Redesigning an antibody Fv against a Clostridium DUF1659 protein

The surface under this antibody was a largely greasy helical face, with a neighbouring loop and a little strand, on a DUF1659 domain-containing protein from Clostridium.

The target, possibly one domain of that protein: MPAETSLVSKSLILEIENGTKSSGEILYRKKTFSGLNPNATPEDLLVVAKAIKAVLADNTGRFLESDLSELIEV

The starting Fv: VH: QVQLVQSGAEVKKPGSSVKVSCKASGGIFSKYAFSWVRQAPGQGLEWMGGIIGFDGTTNYAQKFQGRVTITADESTSTAYMELSSLRSEDTAVYYCARDSPLTAFLAFWGQGTLVTVSS VL: DIVMTQSPDSLAVSLGERATINCKSSQSLLNSKFGLNQLAWYQQKPGQPPKLLIYWAFARASGVPDRFSGSGSGTDFTLTISSLQAEDVAVYYCQQYYSTPYTFGQGTKVEIK

Modelled complex:
């Protein structure tokens, strides 16, 4: 049975430094910016992420995209 | 490499229409939005409207509502702006520019198209 | 419509000196979701299309020299050229992209004194 996905929404996630373990491993918490236009490009998301990073007091880790898609029988 | 190439200059009579093209290369056309901005001789920049490449959603400045039509053809990666009922004050350079749905600043601009409206 | 007002209308600055251009919007340009101001600056030289310099009020576009900087928040914004060069003679525009229509300031012409 053929199926497709249809992208419904995107979220931008910034990893924010949140202390260290005794091993020296850096701990991260996530800050999520949800409900973004599903047509936002990776370039758009990076532009926004870098701008947010520049105004944050804390260091950041990775910039992540989280996608929500609908499964559709076709 | 992003490139926006516009159609050539036009001379028009009052009351007629003009349609300016903007061919885009570099990137996926449907992922971007396109804006049209004009500049009368010696004057500032004026945003006219835009179109989202993937679904054809348009938005027009109220000043041009009813006279401007912005369209896009994904198969040729070309955006169009048509302005009707031309007057001498519509003499300007017309620019297309690319933005995106999330970040609407205009990073890439066409070379501009001079439209002269004269009797 | 959001009105964008630049000052001064023209500015003459000696080579190597600082040029400062102000831009005021009729309402706040702060995007509450991201905490970022939706304000851009463009440079336009005679016979050329505008060129993006600054976006989000402070971020330099690719290839823009360090002497260009943007600052401000809410309704008040500034473009600074720290050491004016001959190639910086141009007209400068601010633009809001907070809401349609995405209006421009009237422009500021920068010349060498």

Numbering runs sequentially along each chain; antibody residues carry VH or VL, and the rest are the target's. Nothing was measured at the bench, so every structure and outcome is a computed prediction.

At the outset, CDR-H3 lay against N37, A40 and the helix from D44 to V48. CDR-L1 and CDR-L2 covered the helix out to V55, with CDR-L1 also reaching F33, S34 and L36. We compared each candidate with the best so far, the working design.

1. We began with VH K31→N in CDR-H1 and VH L102→V in CDR-H3. The lysine had rested on T41, the leucine on A40, D44, L45 and V48. Judged against the starting design, the predicted hold was looser, and we left the candidate behind. It could not be placed reliably on the target. Valine may have been too short for that patch, though the other swap could have contributed.

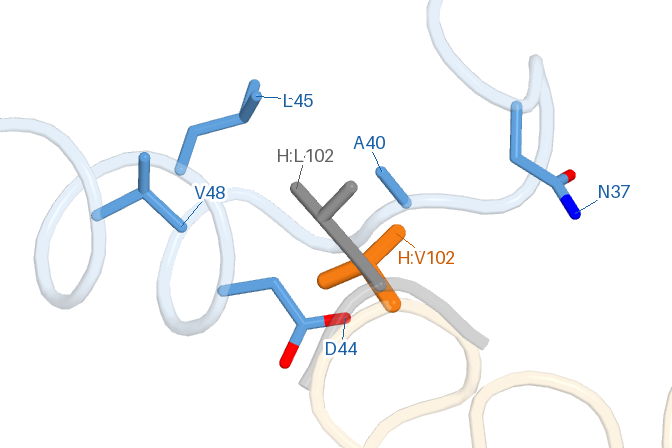
VH L102→V laid onto the earlier pose near N37, A40, D44, L45 and V48, with the old side chain gray, the new one orange and the target blue. Only one of the repeated predictions is pictured each time, with dashes for its possible hydrogen bonds; the discussion ignores those that don't recur across predictions.

2. Next came VH I52→N, VH G53→L and VH F54→Y in CDR-H2, where only the phenylalanine had met the target, at N39. Predicted binding was better, and this became the working design. The tyrosine kept that contact and added a backbone hydrogen bond to N39, while its two neighbours stayed off the target. VH P101 gained A40, VH L102 gained L36 and VH T103 gained V47. Perhaps the loops sat more snugly, but no single swap could take the credit.

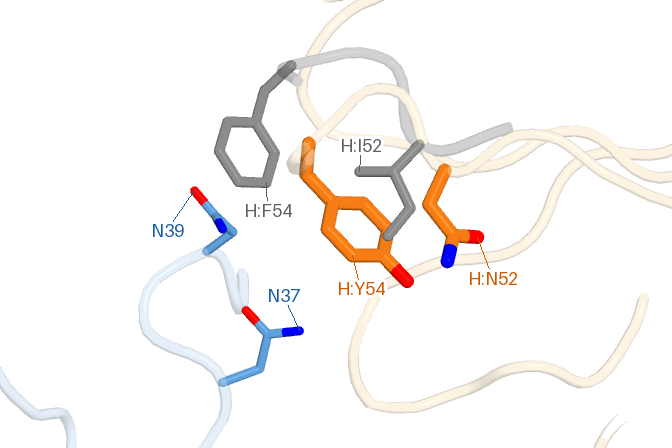
VH F54→Y and VH I52→N beside N37 and N39.

3. VL K33→Q replaced a CDR-L1 lysine hydrogen-bonded to the backbone of S34, and VL Y55→G removed a framework ring from V47. Computed binding was higher, so we kept both. Glutamine preserved the hydrogen bond, which apparently needed no charge. Glycine made no lasting contact, VL W56 gained V48, and VH F105 lost V47. Removing the ring may have let the helix settle differently.

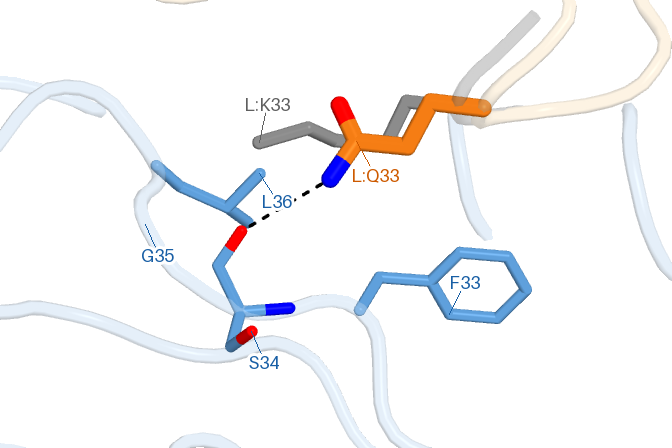
VL K33→Q with F33, S34, G35 and L36.

4. VH D99→P in CDR-H3 and VL Q38→S in CDR-L1 changed residues with no consistent target contact. When we introduced them, we saw far looser predicted binding, and kept neither. No dependable complex emerged, and contacts offered no explanation. Proline restricts the backbone and may have distorted CDR-H3.

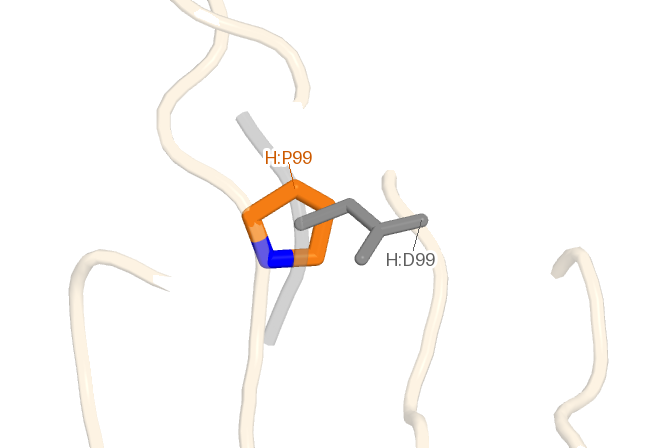
VH D99→P laid onto the earlier pose, with no target residue close enough to draw.

5. We then tried VH F105→Y in CDR-H3 and VL A59→V in CDR-L2, both at positions then off the target. Against the working design, the modelled hold was firmer, and both went forward. The tyrosine grazed V47 and the valine reached A51. Slightly larger side chains plausibly filled space along the greasy helix.

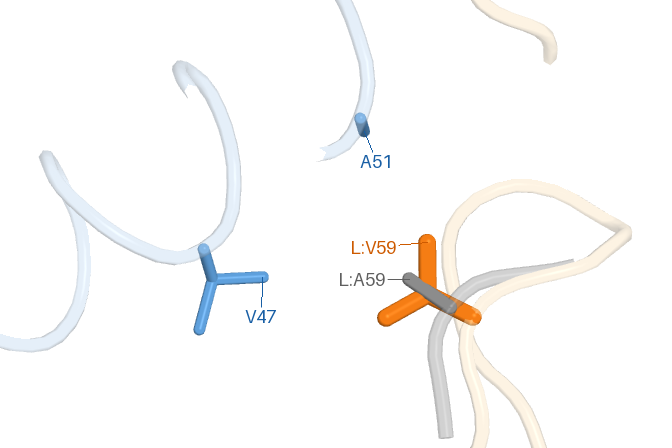
VL A59→V near V47 and A51.

6. VH S100→V and VH T103→S both fell in CDR-H3. The serine had hydrogen-bonded to D44; the threonine by now had no regular partner. Predicted binding was better than the working design's, and we adopted the pair. Valine only brushed D44, the new serine stayed clear, and VH P101 picked up D44. The hydrogen bond was apparently dispensable, perhaps offset by closer packing.

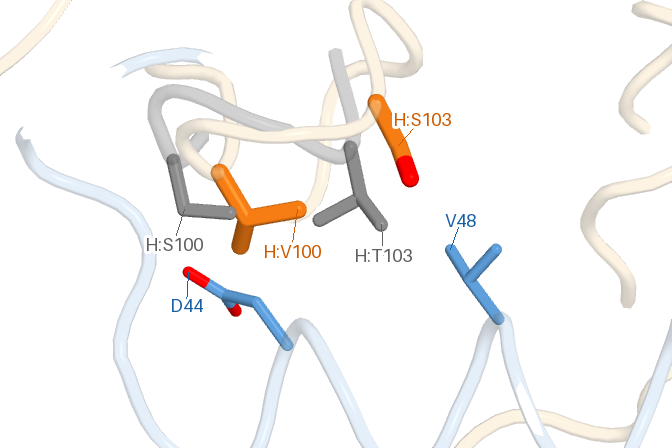
VH S100→V and VH T103→S near D44 and V48.

7. This candidate combined VH K31→R, VH Y54→F and VL F34→I. The lysine now lay against N39, the tyrosine skimmed N37 and N39, and the CDR-L1 phenylalanine nestled among F33, L36, V48 and I52. Computed binding was far lower, so the working design stood. Both VH positions kept their contacts, but isoleucine retained only F33, and VL Q33 lost its bond to S34. The likeliest cause was that isoleucine could not span strand and helix as the ring had.

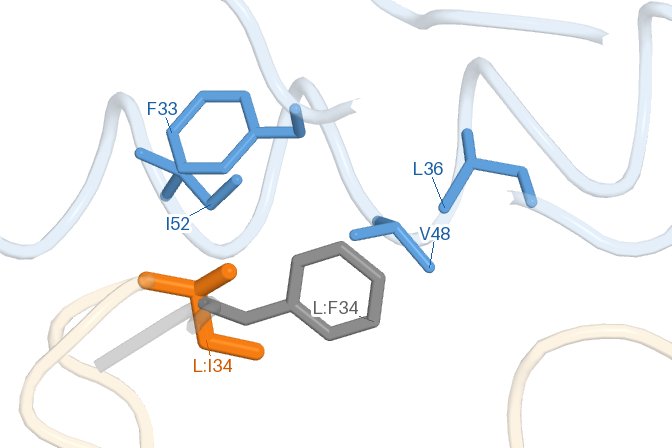
VL F34→I with F33, L36, V48 and I52.

8. Here VL F34→I, at that same hollow, was paired with VL F58→W in CDR-L2, whose phenylalanine had covered A51, A54 and V55. The prediction showed far looser binding, and we dropped both. The antibody found no convincing position. This fitted a need for the ring at VL 34, although tryptophan may also have crowded the helix.

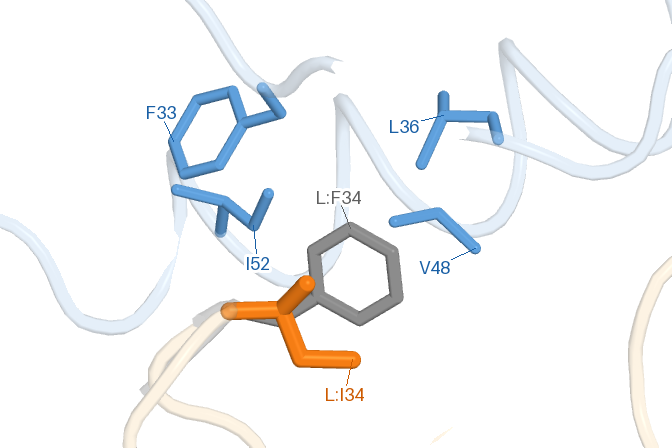
VL F34→I laid onto the earlier pose among F33, L36, V48 and I52.

9. VH K31→R, at the N39 contact, now came with VL F58→L, over A51, A54 and V55. The predicted hold was looser than the working design's, and neither stayed. Arginine added a hydrogen bond to N39, and VL V59 regained a lapsed contact with A51, but leucine reached only A51. The lost hydrophobic cover probably outweighed those gains.

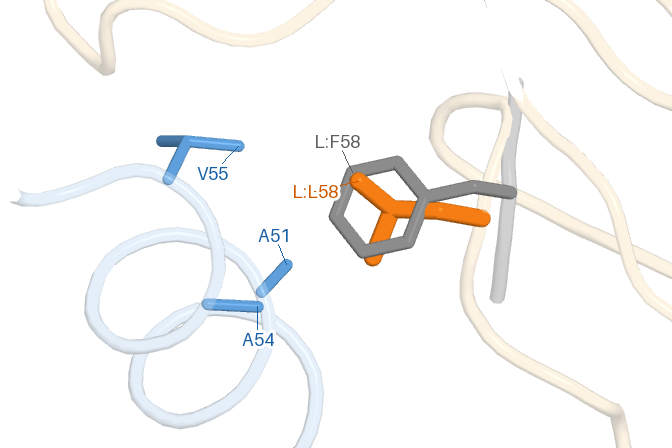
VL F58→L beside A51, A54 and V55.

10. VH V100→L enlarged the residue brushing D44, and VL L36→F enlarged a CDR-L1 residue lying on A51, I52 and V55. Modelled binding was far worse, and we set the candidate aside. Phenylalanine kept the same partners, while the new leucine pressed against E43 and D44. VH L102 gained a backbone hydrogen bond to D44 but lost L36, VH P101 lost D44, and VH K31 moved from N39 to T41. Extra bulk may have displaced the loops, with greasy leucine ill suited to its acidic neighbours.

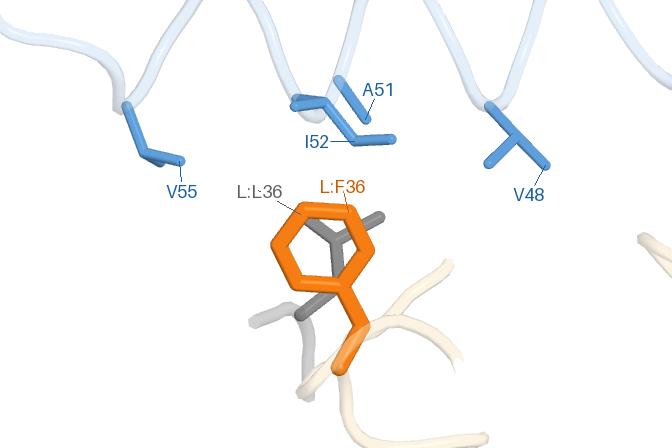
VL L36→F with V48, A51, I52 and V55.

11. We next made VH P101→Q, VL Q33→I and VL W56→Y. The proline had fitted against N37, N39, A40 and D44, the glutamine had bonded to S34, and the CDR-L2 tryptophan had touched V48. Predicted binding was far lower, and all were discarded. The complex was too uncertain to read. Losing proline's rigidity, the hydrogen-bonding side chain or the larger ring could each have mattered.

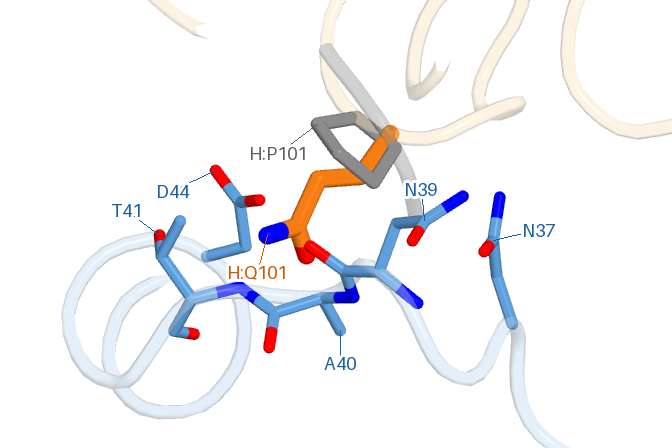
VH P101→Q laid onto the earlier pose near N37, N39, A40, T41 and D44.

12. VH Y54→H changed the ring skimming N37 and N39, and VH L102→F changed the leucine seated among L36, A40, D44, L45 and V48. With these in, we saw far looser computed binding and kept the working design. Histidine met only N37, and phenylalanine lost L36 while keeping the rest. A flat ring may have fitted this pocket less well than leucine, though histidine could share the blame.

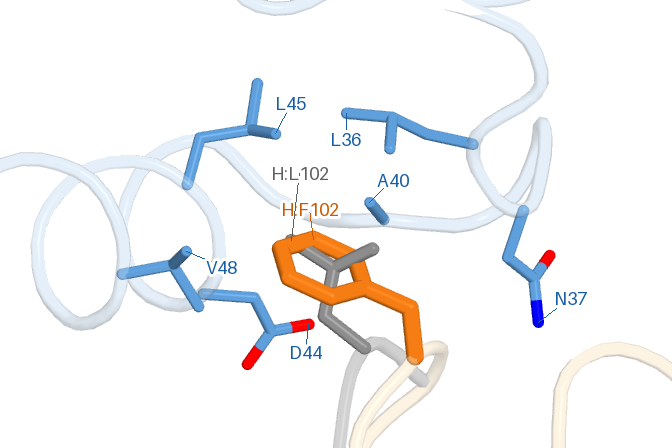
VH L102→F among L36, N37, A40, D44, L45 and V48.

13. VH K31→N, at the N39 contact, was joined by VL Q38→N, at a position off the target. The modelled hold was looser, so neither was retained. The VH asparagine hydrogen-bonded to N39, the VL asparagine made no contact, and VL W56 lost V48. Again a new bond to N39 was not enough; possibly VL Q38 had helped position the nearby loops.

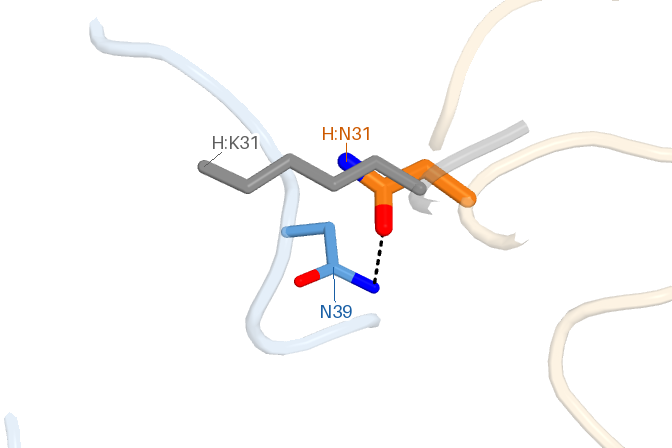
VH K31→N beside N39.

14. VH L102→M revisited the pocket between L36 and V48, while VH Y105→P replaced the ring grazing V47. Predicted binding was far worse than the working design's, and we moved on without them. No trustworthy arrangement appeared. Flexible methionine may have lacked leucine's fit, or proline may have bent CDR-H3.

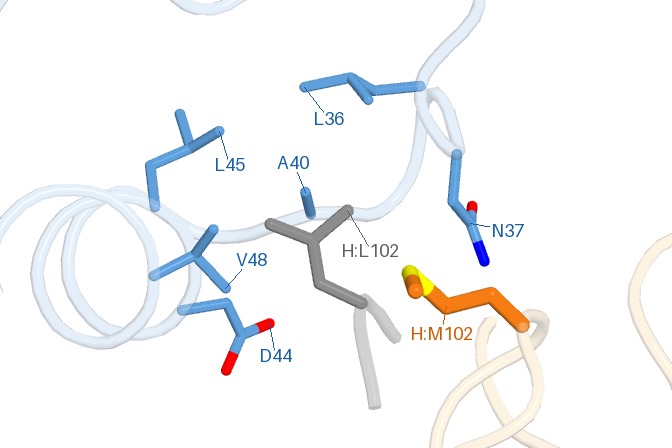
VH L102→M laid onto the earlier pose among L36, N37, A40, D44, L45 and V48.

15. VL L36→K replaced the leucine on A51, I52 and V55, and VL F58→Q the ring on A51, A54 and V55. Computed binding was far lower, and neither was kept. The model could not settle on a binding position. A charge and a polar amide were probably poor partners for this nonpolar stretch.

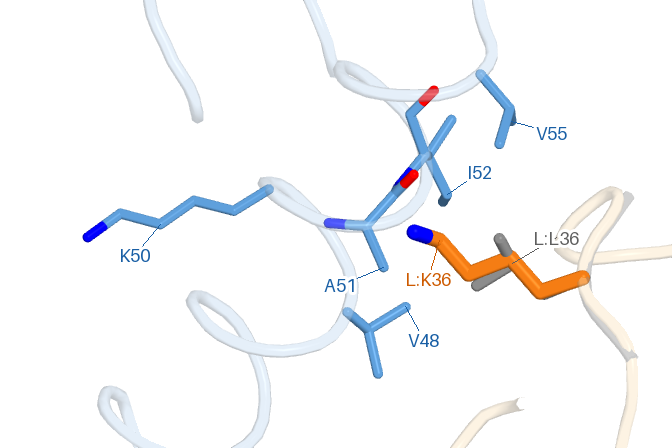
VL L36→K laid onto the earlier pose near V48, K50, A51, I52 and V55.

The best design overall was therefore candidate 6, with a confidently modelled interface and far better predicted binding than the start. It carried VH I52→N, G53→L, F54→Y, S100→V, T103→S and F105→Y, plus VL K33→Q, Y55→G and A59→V.

Its sequences: VH: QVQLVQSGAEVKKPGSSVKVSCKASGGIFSKYAFSWVRQAPGQGLEWMGGINLYDGTTNYAQKFQGRVTITADESTSTAYMELSSLRSEDTAVYYCARDVPLSAYLAFWGQGTLVTVSS VL: DIVMTQSPDSLAVSLGERATINCKSSQSLLNSQFGLNQLAWYQQKPGQPPKLLIGWAFVRASGVPDRFSGSGSGTDFTLTISSLQAEDVAVYYCQQYYSTPYTFGQGTKVEIK

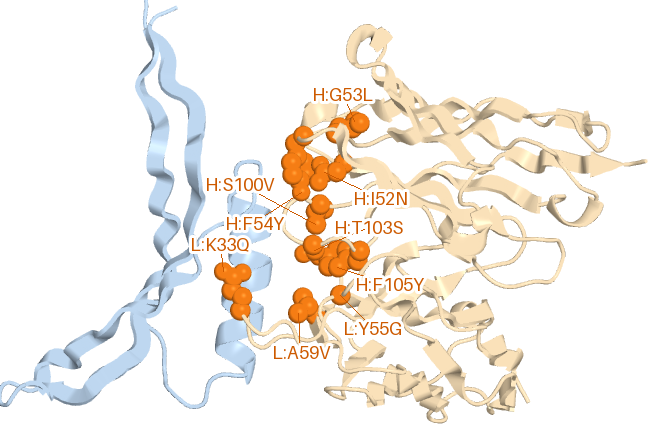
The whole final complex, with the target pale blue, the binder pale orange and side chains that differ from the start as orange spheres.

So what did this target want? With the caution that swaps always came in groups, the predictions favored well-fitted hydrophobic side chains along its helix. That meant leucine at VH 102 between L36 and V48, phenylalanine at VL 34 bridging F33 and I52, and leucine at VL 36 with phenylalanine at VL 58 over A51 to V55. Around them, they favored proline at VH 101 against the loop, tryptophan at VL 56 on V48, lysine at VH 31 by N39, and a hydrogen-bonding side chain at VL 33 for the backbone of S34.

Every gain came from changes around the hydrophobic core while its residues stayed in place. The predictions argued against resizing those residues, putting polar groups on the greasy helix, adding prolines to CDR-H3, or giving up packing for another hydrogen bond to N39.